The target is 5-hydroxyisourate hydrolase, an enzyme of uric acid breakdown, and the binder is a 70-residue minibinder. Every structure and binding outcome here is a computed prediction, and none has been measured in an assay.

Target sequence: MSRSHITTHVLDTGTGRPAVGVSARLDRQTPDGWQEVAEGTTDDDGRITSLGPEALEAGTYRIDFETGSYFAAANTETFFPSVSLIFELTDPAQHYHVPLLISPFAYSTYRGS

Starting design: HKYDTEVRITIFDDDENNIYIVLFRFFYKKNLKEPLALVIFFIKKKDFDKYIDILVERAIKKFEKYLENQ

A model of the two together, with the target as the first chain:
């Protein structure tokens, strides 16, 4: 089964469940600013496995997660209207999984190795 | 203890990084809508069976210390 070069997984640590229906946008940095590469929405398991092409060039990328809308749909206040993660895709031969853990007043990400 | 509390444990599978994310959510039993504390561990899947009991003990210890400082 094919998957995009960049994937993500959003987990809601307040509820202890995957964060379903979180919209995200993937951008690539250029000299003129950020250029949109793709959009996606987390599935029933909190994953986006189709977020752009299967192969990307090396570069600086940004994922913007619409976490404010997610919490608003759950009638839950949050301090963060959105979350943006900027990261480097340095080796195009490797897959990049960029996860996000969210709660209304905190978020985190991590990189395995 | 002054308060009646509950812990809920959720394990998320991050197959991409070959880890489990072990989430402990602590609640007052009077308010199960909103956890009063979270403890999160990241552990390699191969180490999970060996260390899970230690992780549970550590999470409870951290929570008990939190309650003492309220």
């Amino acid at each position: 089964m094919s998957r995009s070069h960049i994937t993500t997984h959003v987990l809601d640590t307040g509820t202890g469940r995957p964060a379903v229906g979180v919209s995200a946008r993937l951008d690539r940095q250029t000299p003129d600013g950020w250029q949109e590469v793709a959009e996606g929405t987390t599935d029933d398991d909190g994953r986006i496995t189709s977020l752009g092409p299967e192969a990307l060039e090396a570069g600086t990328y940004r994922i913007d997660f619409e976490t404010g809308s997610y919490f608003a749909a759950a009638n839950t206040e949050t301090f963060f209207p959105s979350v943006s993660l900027i990261f480097e895709l340095t080796d195009p031969a490797q897959h990049y999984h960029v996860p996000l853990l969210i709660s209304p007043f905190a978020y985190s990400t991590y990189r395995g190795s | 203890h002054k308060y009646d509390t509950e812990v809920r444990i959720t394990i998320f599978d991050d197959d991409e990084n070959n880890i489990y994310i072990v989430l402990f959510r602590f609640f007052y039993k009077k308010n199960l809508k909103e956890p009063l504390a979270l403890v999160i561990f990241f552990i390699k899947k191969k180490d999970f069976d060996k260390y899970i009991d230690i992780l549970v003990e550590r999470a409870i210890k951290k929570f008990e210390k939190y309650l003492e400082n309220q």

The site takes in the target's strand residues around H9, L11, H97 and L101, the turn from T13 to G16, the arginines R3 and R47, and the tail from Y110 onward. The binder faces it with three strands and a loop. All edits are to the binder, and each step is compared with the working design, the best one so far.

The opening step makes L38I and F42L in the third strand, where L38 rests on target T13 and F42 on target L101 and Y110. The variant is predicted to be a stronger binder and becomes the working design. I38 only grazes target T13 and G14, while L42 keeps Y110 alone. Both stay hydrophobic, but the reduced contacts do not explain the gain.

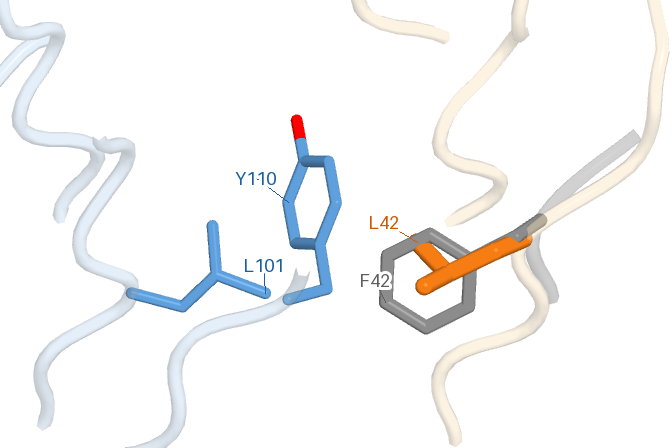
F42L beside target L101 and Y110, with the old side chain gray, the new one orange and target residues blue. Only one of the repeated predictions is pictured each time, with dashes for its possible hydrogen bonds; the text follows the consensus of the predictions, so the two can differ.

Next come E16M, N17Q and R25K. E16 forms a salt bridge with target R3 and lies against H97, N17 hydrogen-bonds to the backbone of target G112, and R25 to that of target G14 and T15. In the model, the binder badly underperforms the working design. It has no reliable placement. Methionine cannot form the salt bridge, and lysine lacks arginine's spread of hydrogen-bond donors, so either could contribute.

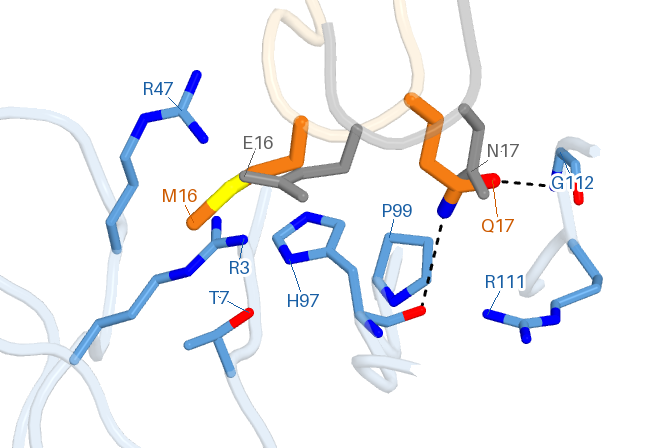
N17Q and E16M near target R3, H97 and G112.

F12K, R25D and K44Q follow. F12 covers target L11 and G16, R25 holds the target's turn, and loop residue K44 has no lasting contact. The complex is expected to bind far less tightly. The model cannot settle on an arrangement, plausibly because a charge lands on a hydrophobic patch and aspartate cannot donate hydrogen bonds to the turn.

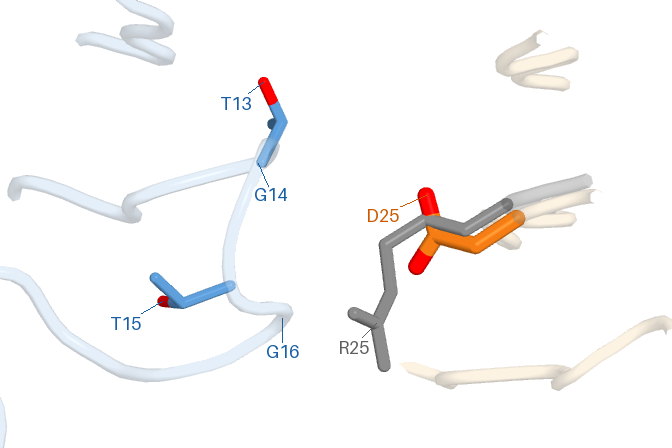
R25D overlaid on the earlier design's pose, beside target T13 to G16.

N17V, I40M and L42Y replace the residue bonded to target G112, one lying on target T13 and L101, and one on target Y110. In silico, these edits should lower affinity. V17 still touches G112 without the hydrogen bond, M40 keeps only L101, and Y42 reaches both L101 and Y110. Binder E16 gains a hydrogen bond to target H95. The added contacts apparently fail to offset the losses.

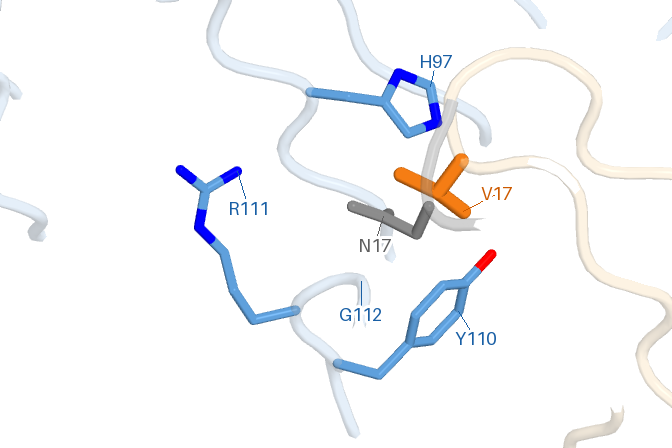
N17V among target H97, Y110, R111 and G112.

V7L, Y28D and K45P alter the first strand, second strand and helix, at positions with no steady hold on the target. Against the working design, the predicted advantage goes to the variant, and all three edits are carried forward. The new residues also stay off the target, so contacts offer no explanation. An effect on the binder's own fold is possible.

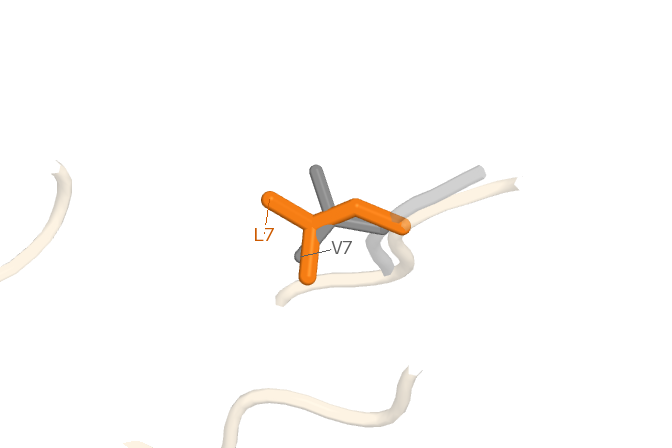
V7L, with no target residue close enough to draw.

The next step combines L23E, R25V and K44Q. L23 sits on target T13, R25 bonds to the backbone of target G14 and T15, and K44 brushes target S113. The variant is modelled as a far weaker binder. Its position on the target is uncertain. Valine offers the turn no side-chain hydrogen bonds, and glutamate probably makes a poor cover for the threonine.

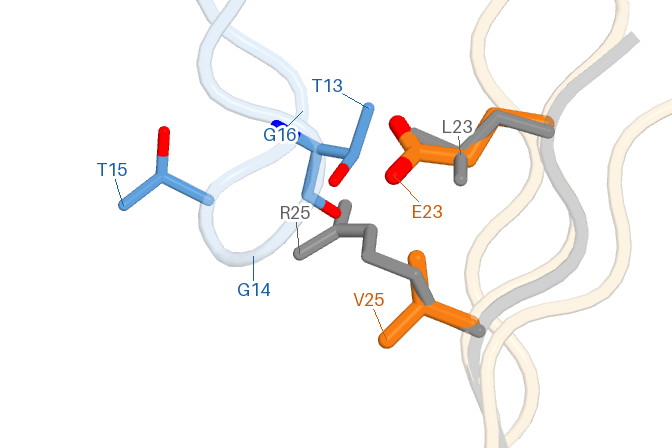
R25V and L23E facing target T13 to G16.

N17S comes with P45K and L55F, two helix positions away from the interface. N17 now hydrogen-bonds to the backbone of target H97 and G112 and leans on Y110. By prediction, the binder falls well short of the working design. S17 merely touches G112. Binder D14 gives up packing on target Y110 but bonds to H97, and binder E16 bonds to target T7 and H95. The loop changes and the helix edits cannot be separated as causes.

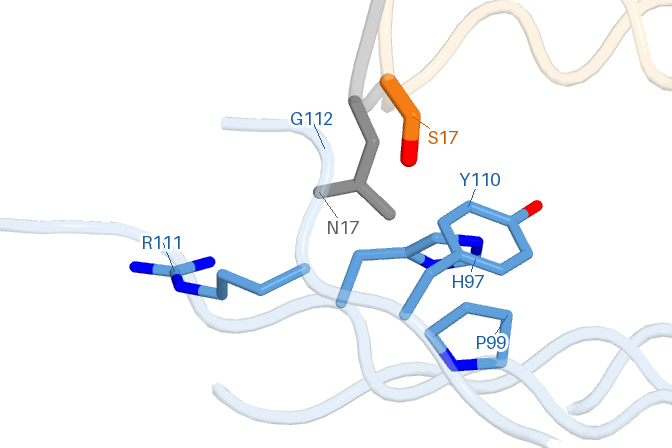
N17S near target H97, Y110 and G112.

E16D shortens the acid paired with target R3, and L23I reshapes the side chain on target T13. The complex is computed to bind less tightly. Both new residues keep their partners, while binder F12 gains target P18 and binder I40 loses target L101. The contacts give little explanation, though reach and branching may matter even when chemistry is conserved.

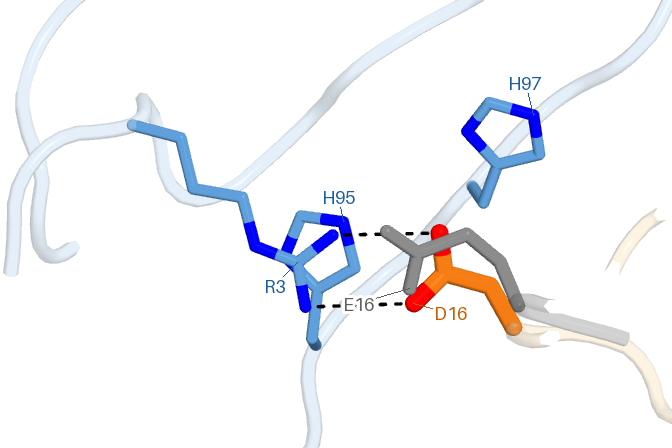
E16D with target R3, H95 and H97.

F12Y, E16Q and L42V change the ring on target L11, G16 and R17, the acid on target R3, and the leucine on target Y110. Together they should sharply lower affinity in the model. No dependable complex emerges. Glutamine removes the charge and valine shortens the reach toward Y110, but the cause is not isolated.

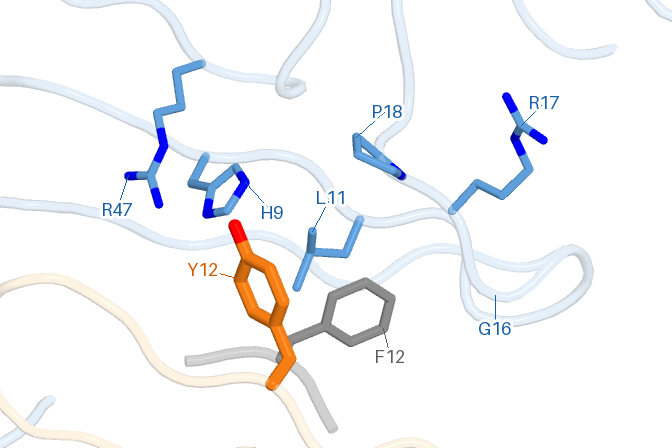
F12Y overlaid on the earlier design's pose, near target L11, G16 and R17.

F12M and L42S again address the residues over target L11, G16 and R17 and over target Y110. Here the prediction favors the working design by a wide margin. M12 retains L11 and G16, S42 has no stable contact, and binder D15 gains a salt bridge with target R47. Losing hydrophobic cover on Y110 is a likely cost.

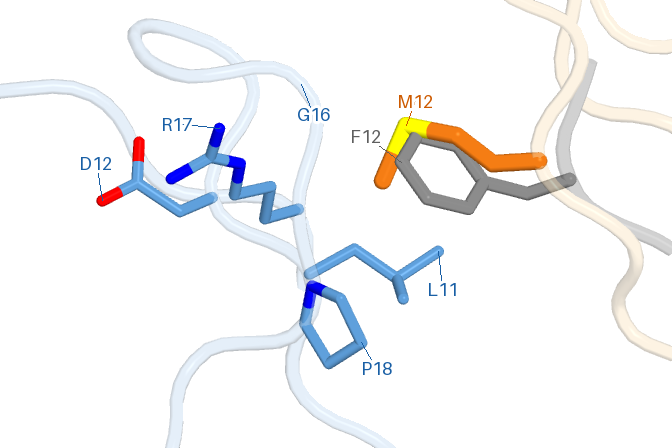
F12M beside target L11, G16 and R17.

D14N, E16Q and I21R are tried together. D14 hydrogen-bonds to and packs against target Y110, E16 pairs with target R3, and I21 lies on target L101 and Y110. The variant is predicted to be a much weaker binder. The model finds no convincing fit. Neutralizing two acids and adding an arginine probably suits this arginine-bearing, partly hydrophobic surface poorly.

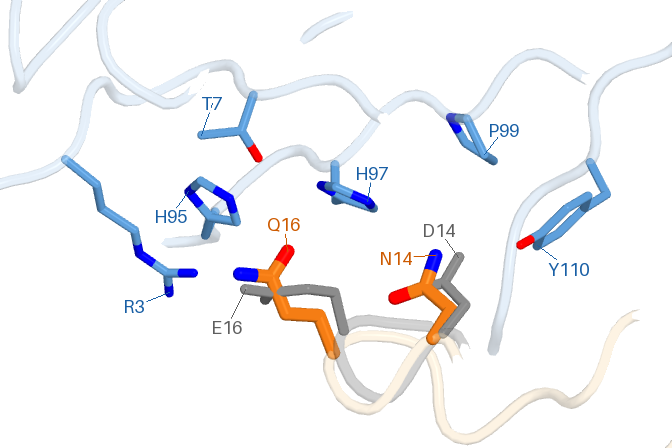
D14N and E16Q overlaid on the earlier design's pose, near target R3, H97 and Y110.

N17S and R25Q change the residue bonded to target H97 and G112 and the one bonded to target G14 and T15. The binder is expected to underperform the working design. S17 makes a backbone-to-backbone hydrogen bond with target S113, and Q25 holds G14 alone. Binder D13 and D14 engage target R47, and D14 bonds to H97, but D14 stops packing on target Y110 and binder I21 leaves target L101. The reduced grip on the turn may be part of the cost.

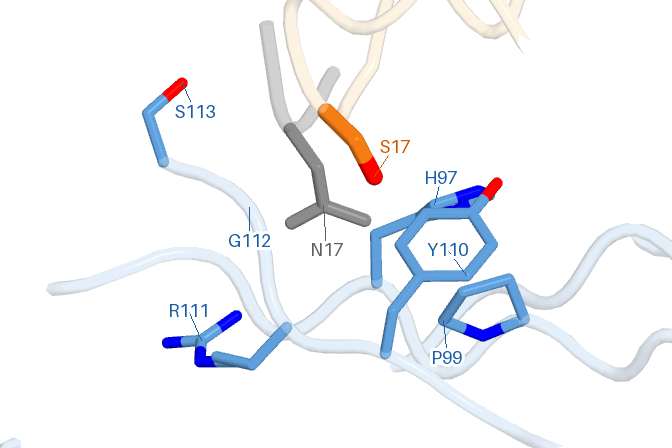
N17S beside target H97, G112 and S113.

F12M, N17S and I40N replace the ring on target L11, G16 and R17, the asparagine on target H97, Y110 and G112, and the isoleucine on target T13 and L101. The modelled complex binds more tightly, and this becomes the working design. M12 covers target L11, T13 and G16, S17 pairs its backbone with target S113, and N40 only skims its former partners. Binder D14 adds hydrogen bonds to target H9 and H97, and binder D15 bridges to target R47, although binder I21 leaves Y110.

This richer polar network may explain the gain. F12M and N17S both appeared in losing variants, so their earlier companions may have been the problem, or the benefit may need this combination. No single edit earns the credit.

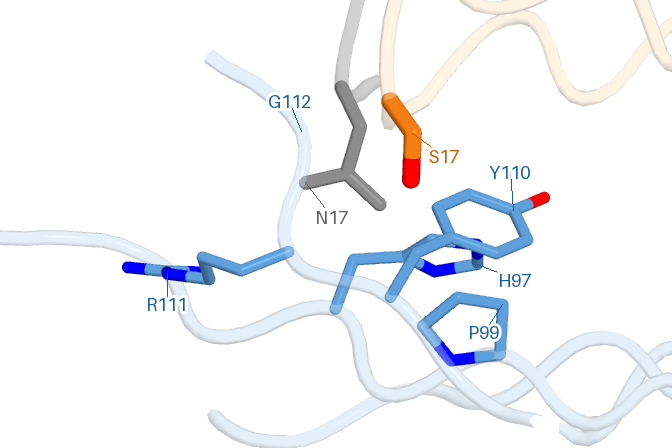
N17S with target H97, Y110 and G112.

E16K and I38V come next. E16 now bridges to target R3, bonds to T7 and H95 and lies on H97, while I38 rests on target T13. In silico, the pair should greatly reduce affinity. K16 puts a positive charge next to R3, and V38 keeps T13. Repulsion is the likeliest reason, and new contacts from binder D14 to target R47 and binder S17 to the target's tail do not make up for it.

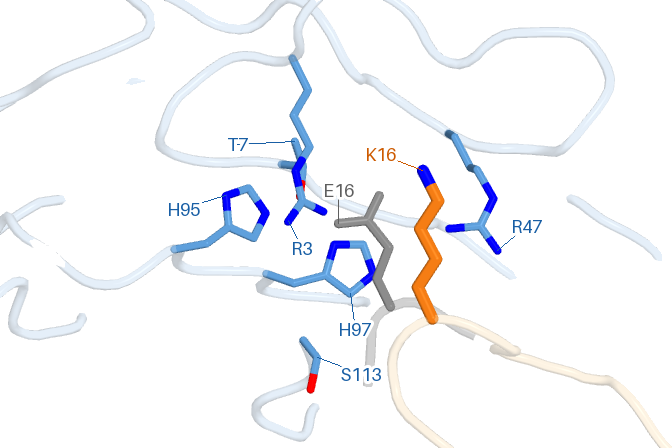
E16K among target R3, T7, H95 and H97.

R25E and L42D put acids in place of the arginine on target G14 and T15 and the leucine on target Y110. The computed advantage lies heavily with the working design. The variant cannot be placed with confidence. Acids probably suit neither spot, since the turn appears to want hydrogen-bond donors and the tyrosine a nonpolar neighbor.

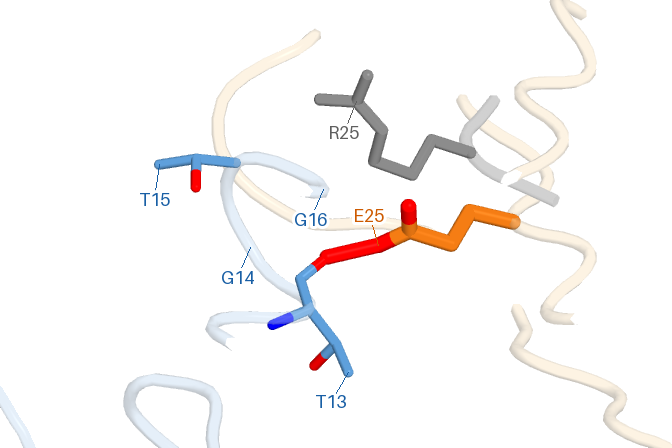
R25E facing target T13 to G16.

D15S, I38V and K44H change the acid paired with target R47, the residue on target T13, and one that grazes target S113. The variant is predicted to bind far more weakly. S15 keeps a hydrogen bond to R47, and the other two keep their contacts. The lost salt bridge is the visible difference, but I38V has now appeared in two large losses and cannot be cleared.

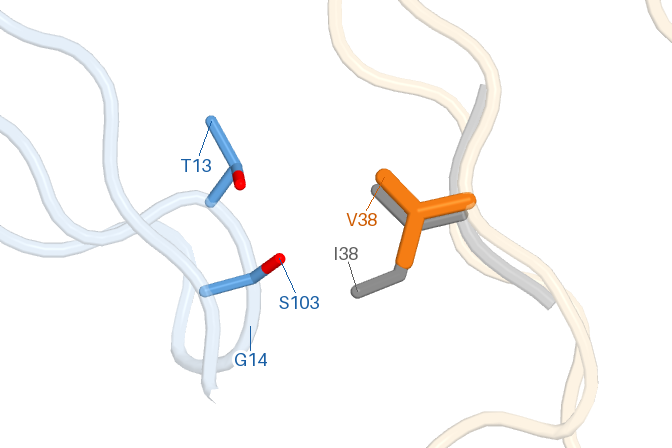
I38V near target T13, G14 and S103.

D14N, D15E and R25F alter the acid bonded to target H9, H97 and Y110, the acid on target R47, and the arginine on the target's turn. The modelled binder does much worse than the working design. No trustworthy pose results. Phenylalanine cannot replace arginine's hydrogen bonds, and the other edits may disturb the polar network.

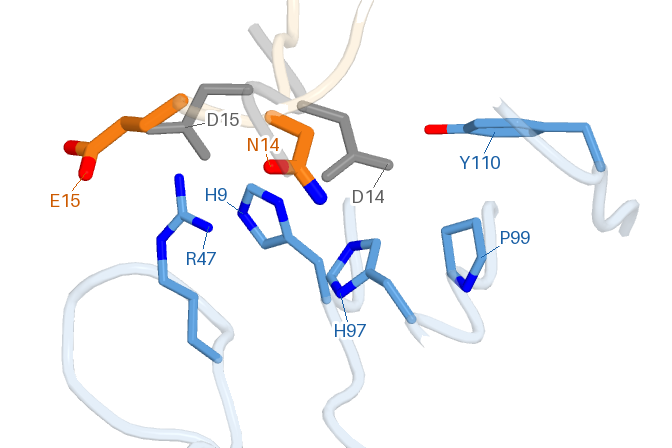
D14N and D15E overlaid on the earlier design's pose, near target H9, R47, H97 and Y110.

D13W, I21H and P35H involve a residue just reaching target H9 and R47, one lying on target L101, and one just reaching target G14. The complex is expected to bind much less tightly. W13 and H35 stay marginal, while H21 touches target L11 and L101 and bonds to Y110. Binder D14 loses Y110 and bridges to target R47, and binder M12 trades target T13 for R17. Histidine may displace D14 from the tyrosine, at a net cost.

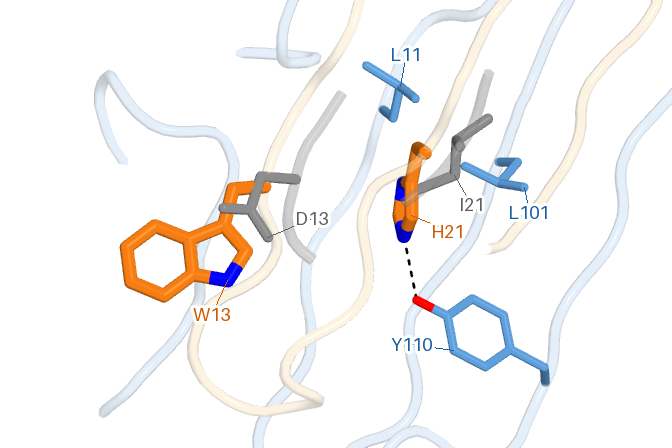
I21H and D13W with target L11, L101 and Y110.

D14L, I21H and R25Q replace the acid on target H9, H97 and Y110, the isoleucine on target L101, and the arginine on target G14 and T15. In the model, these edits should cut affinity severely. The binding mode is left unresolved. Leucine cannot sustain the acid's hydrogen bonds, and both other edits have featured in earlier losses.

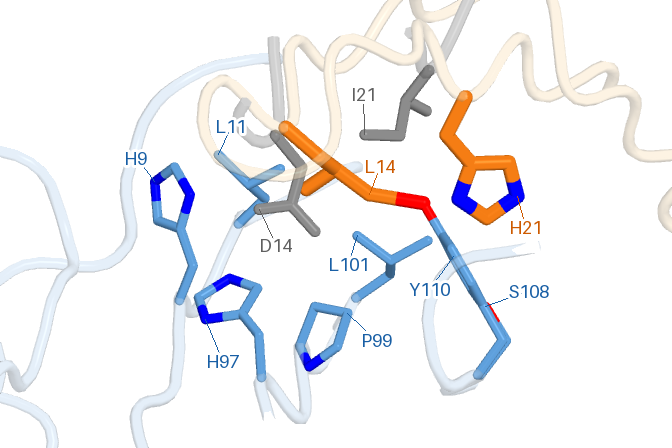
D14L and I21H near target H9, H97, L101 and Y110.

The best design overall carries V7L, F12M, N17S, Y28D, L38I, I40N, F42L and K45P. It is predicted to bind far better than the start, with a confidently modelled interface.

Final design: HKYDTELRITIMDDDESNIYIVLFRFFDKKNLKEPLAIVNFLIKPKDFDKYIDILVERAIKKFEKYLENQ

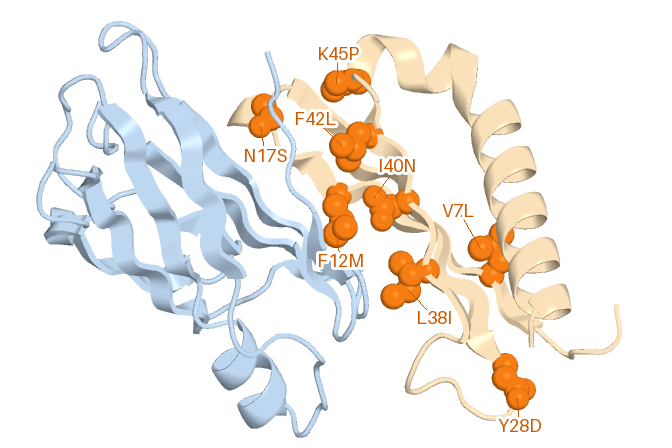
The final complex, with the target pale blue, the binder pale orange and side chains that differ from the start as orange spheres.

The predictions favor an acidic stretch on the binder: D14 for target H9, H97 and Y110, D15 for target R47, and E16 for target R3, T7 and H95. Beside it, the backbone of a small S17 meets target S113. They also favor arginine at binder position 25, bonded to the backbone of target G14 and T15. Every variant replacing it fares worse, though always alongside other edits.

The rest of the modelled interface wants moderate hydrophobic side chains: binder M12 over target L11, T13 and G16, I19 and L42 on target Y110, I21 on target L101, and L23 and I38 on target T13. Binder position 40 tolerates a polar residue, at least alongside M12 and S17. The predictions argue against positive charge near target R3, neutralizing the acids, and charged or polar residues at binder positions 21, 23 and 42. Extra contacts alone are a poor guide, since several variants gain them and are still predicted to bind more weakly.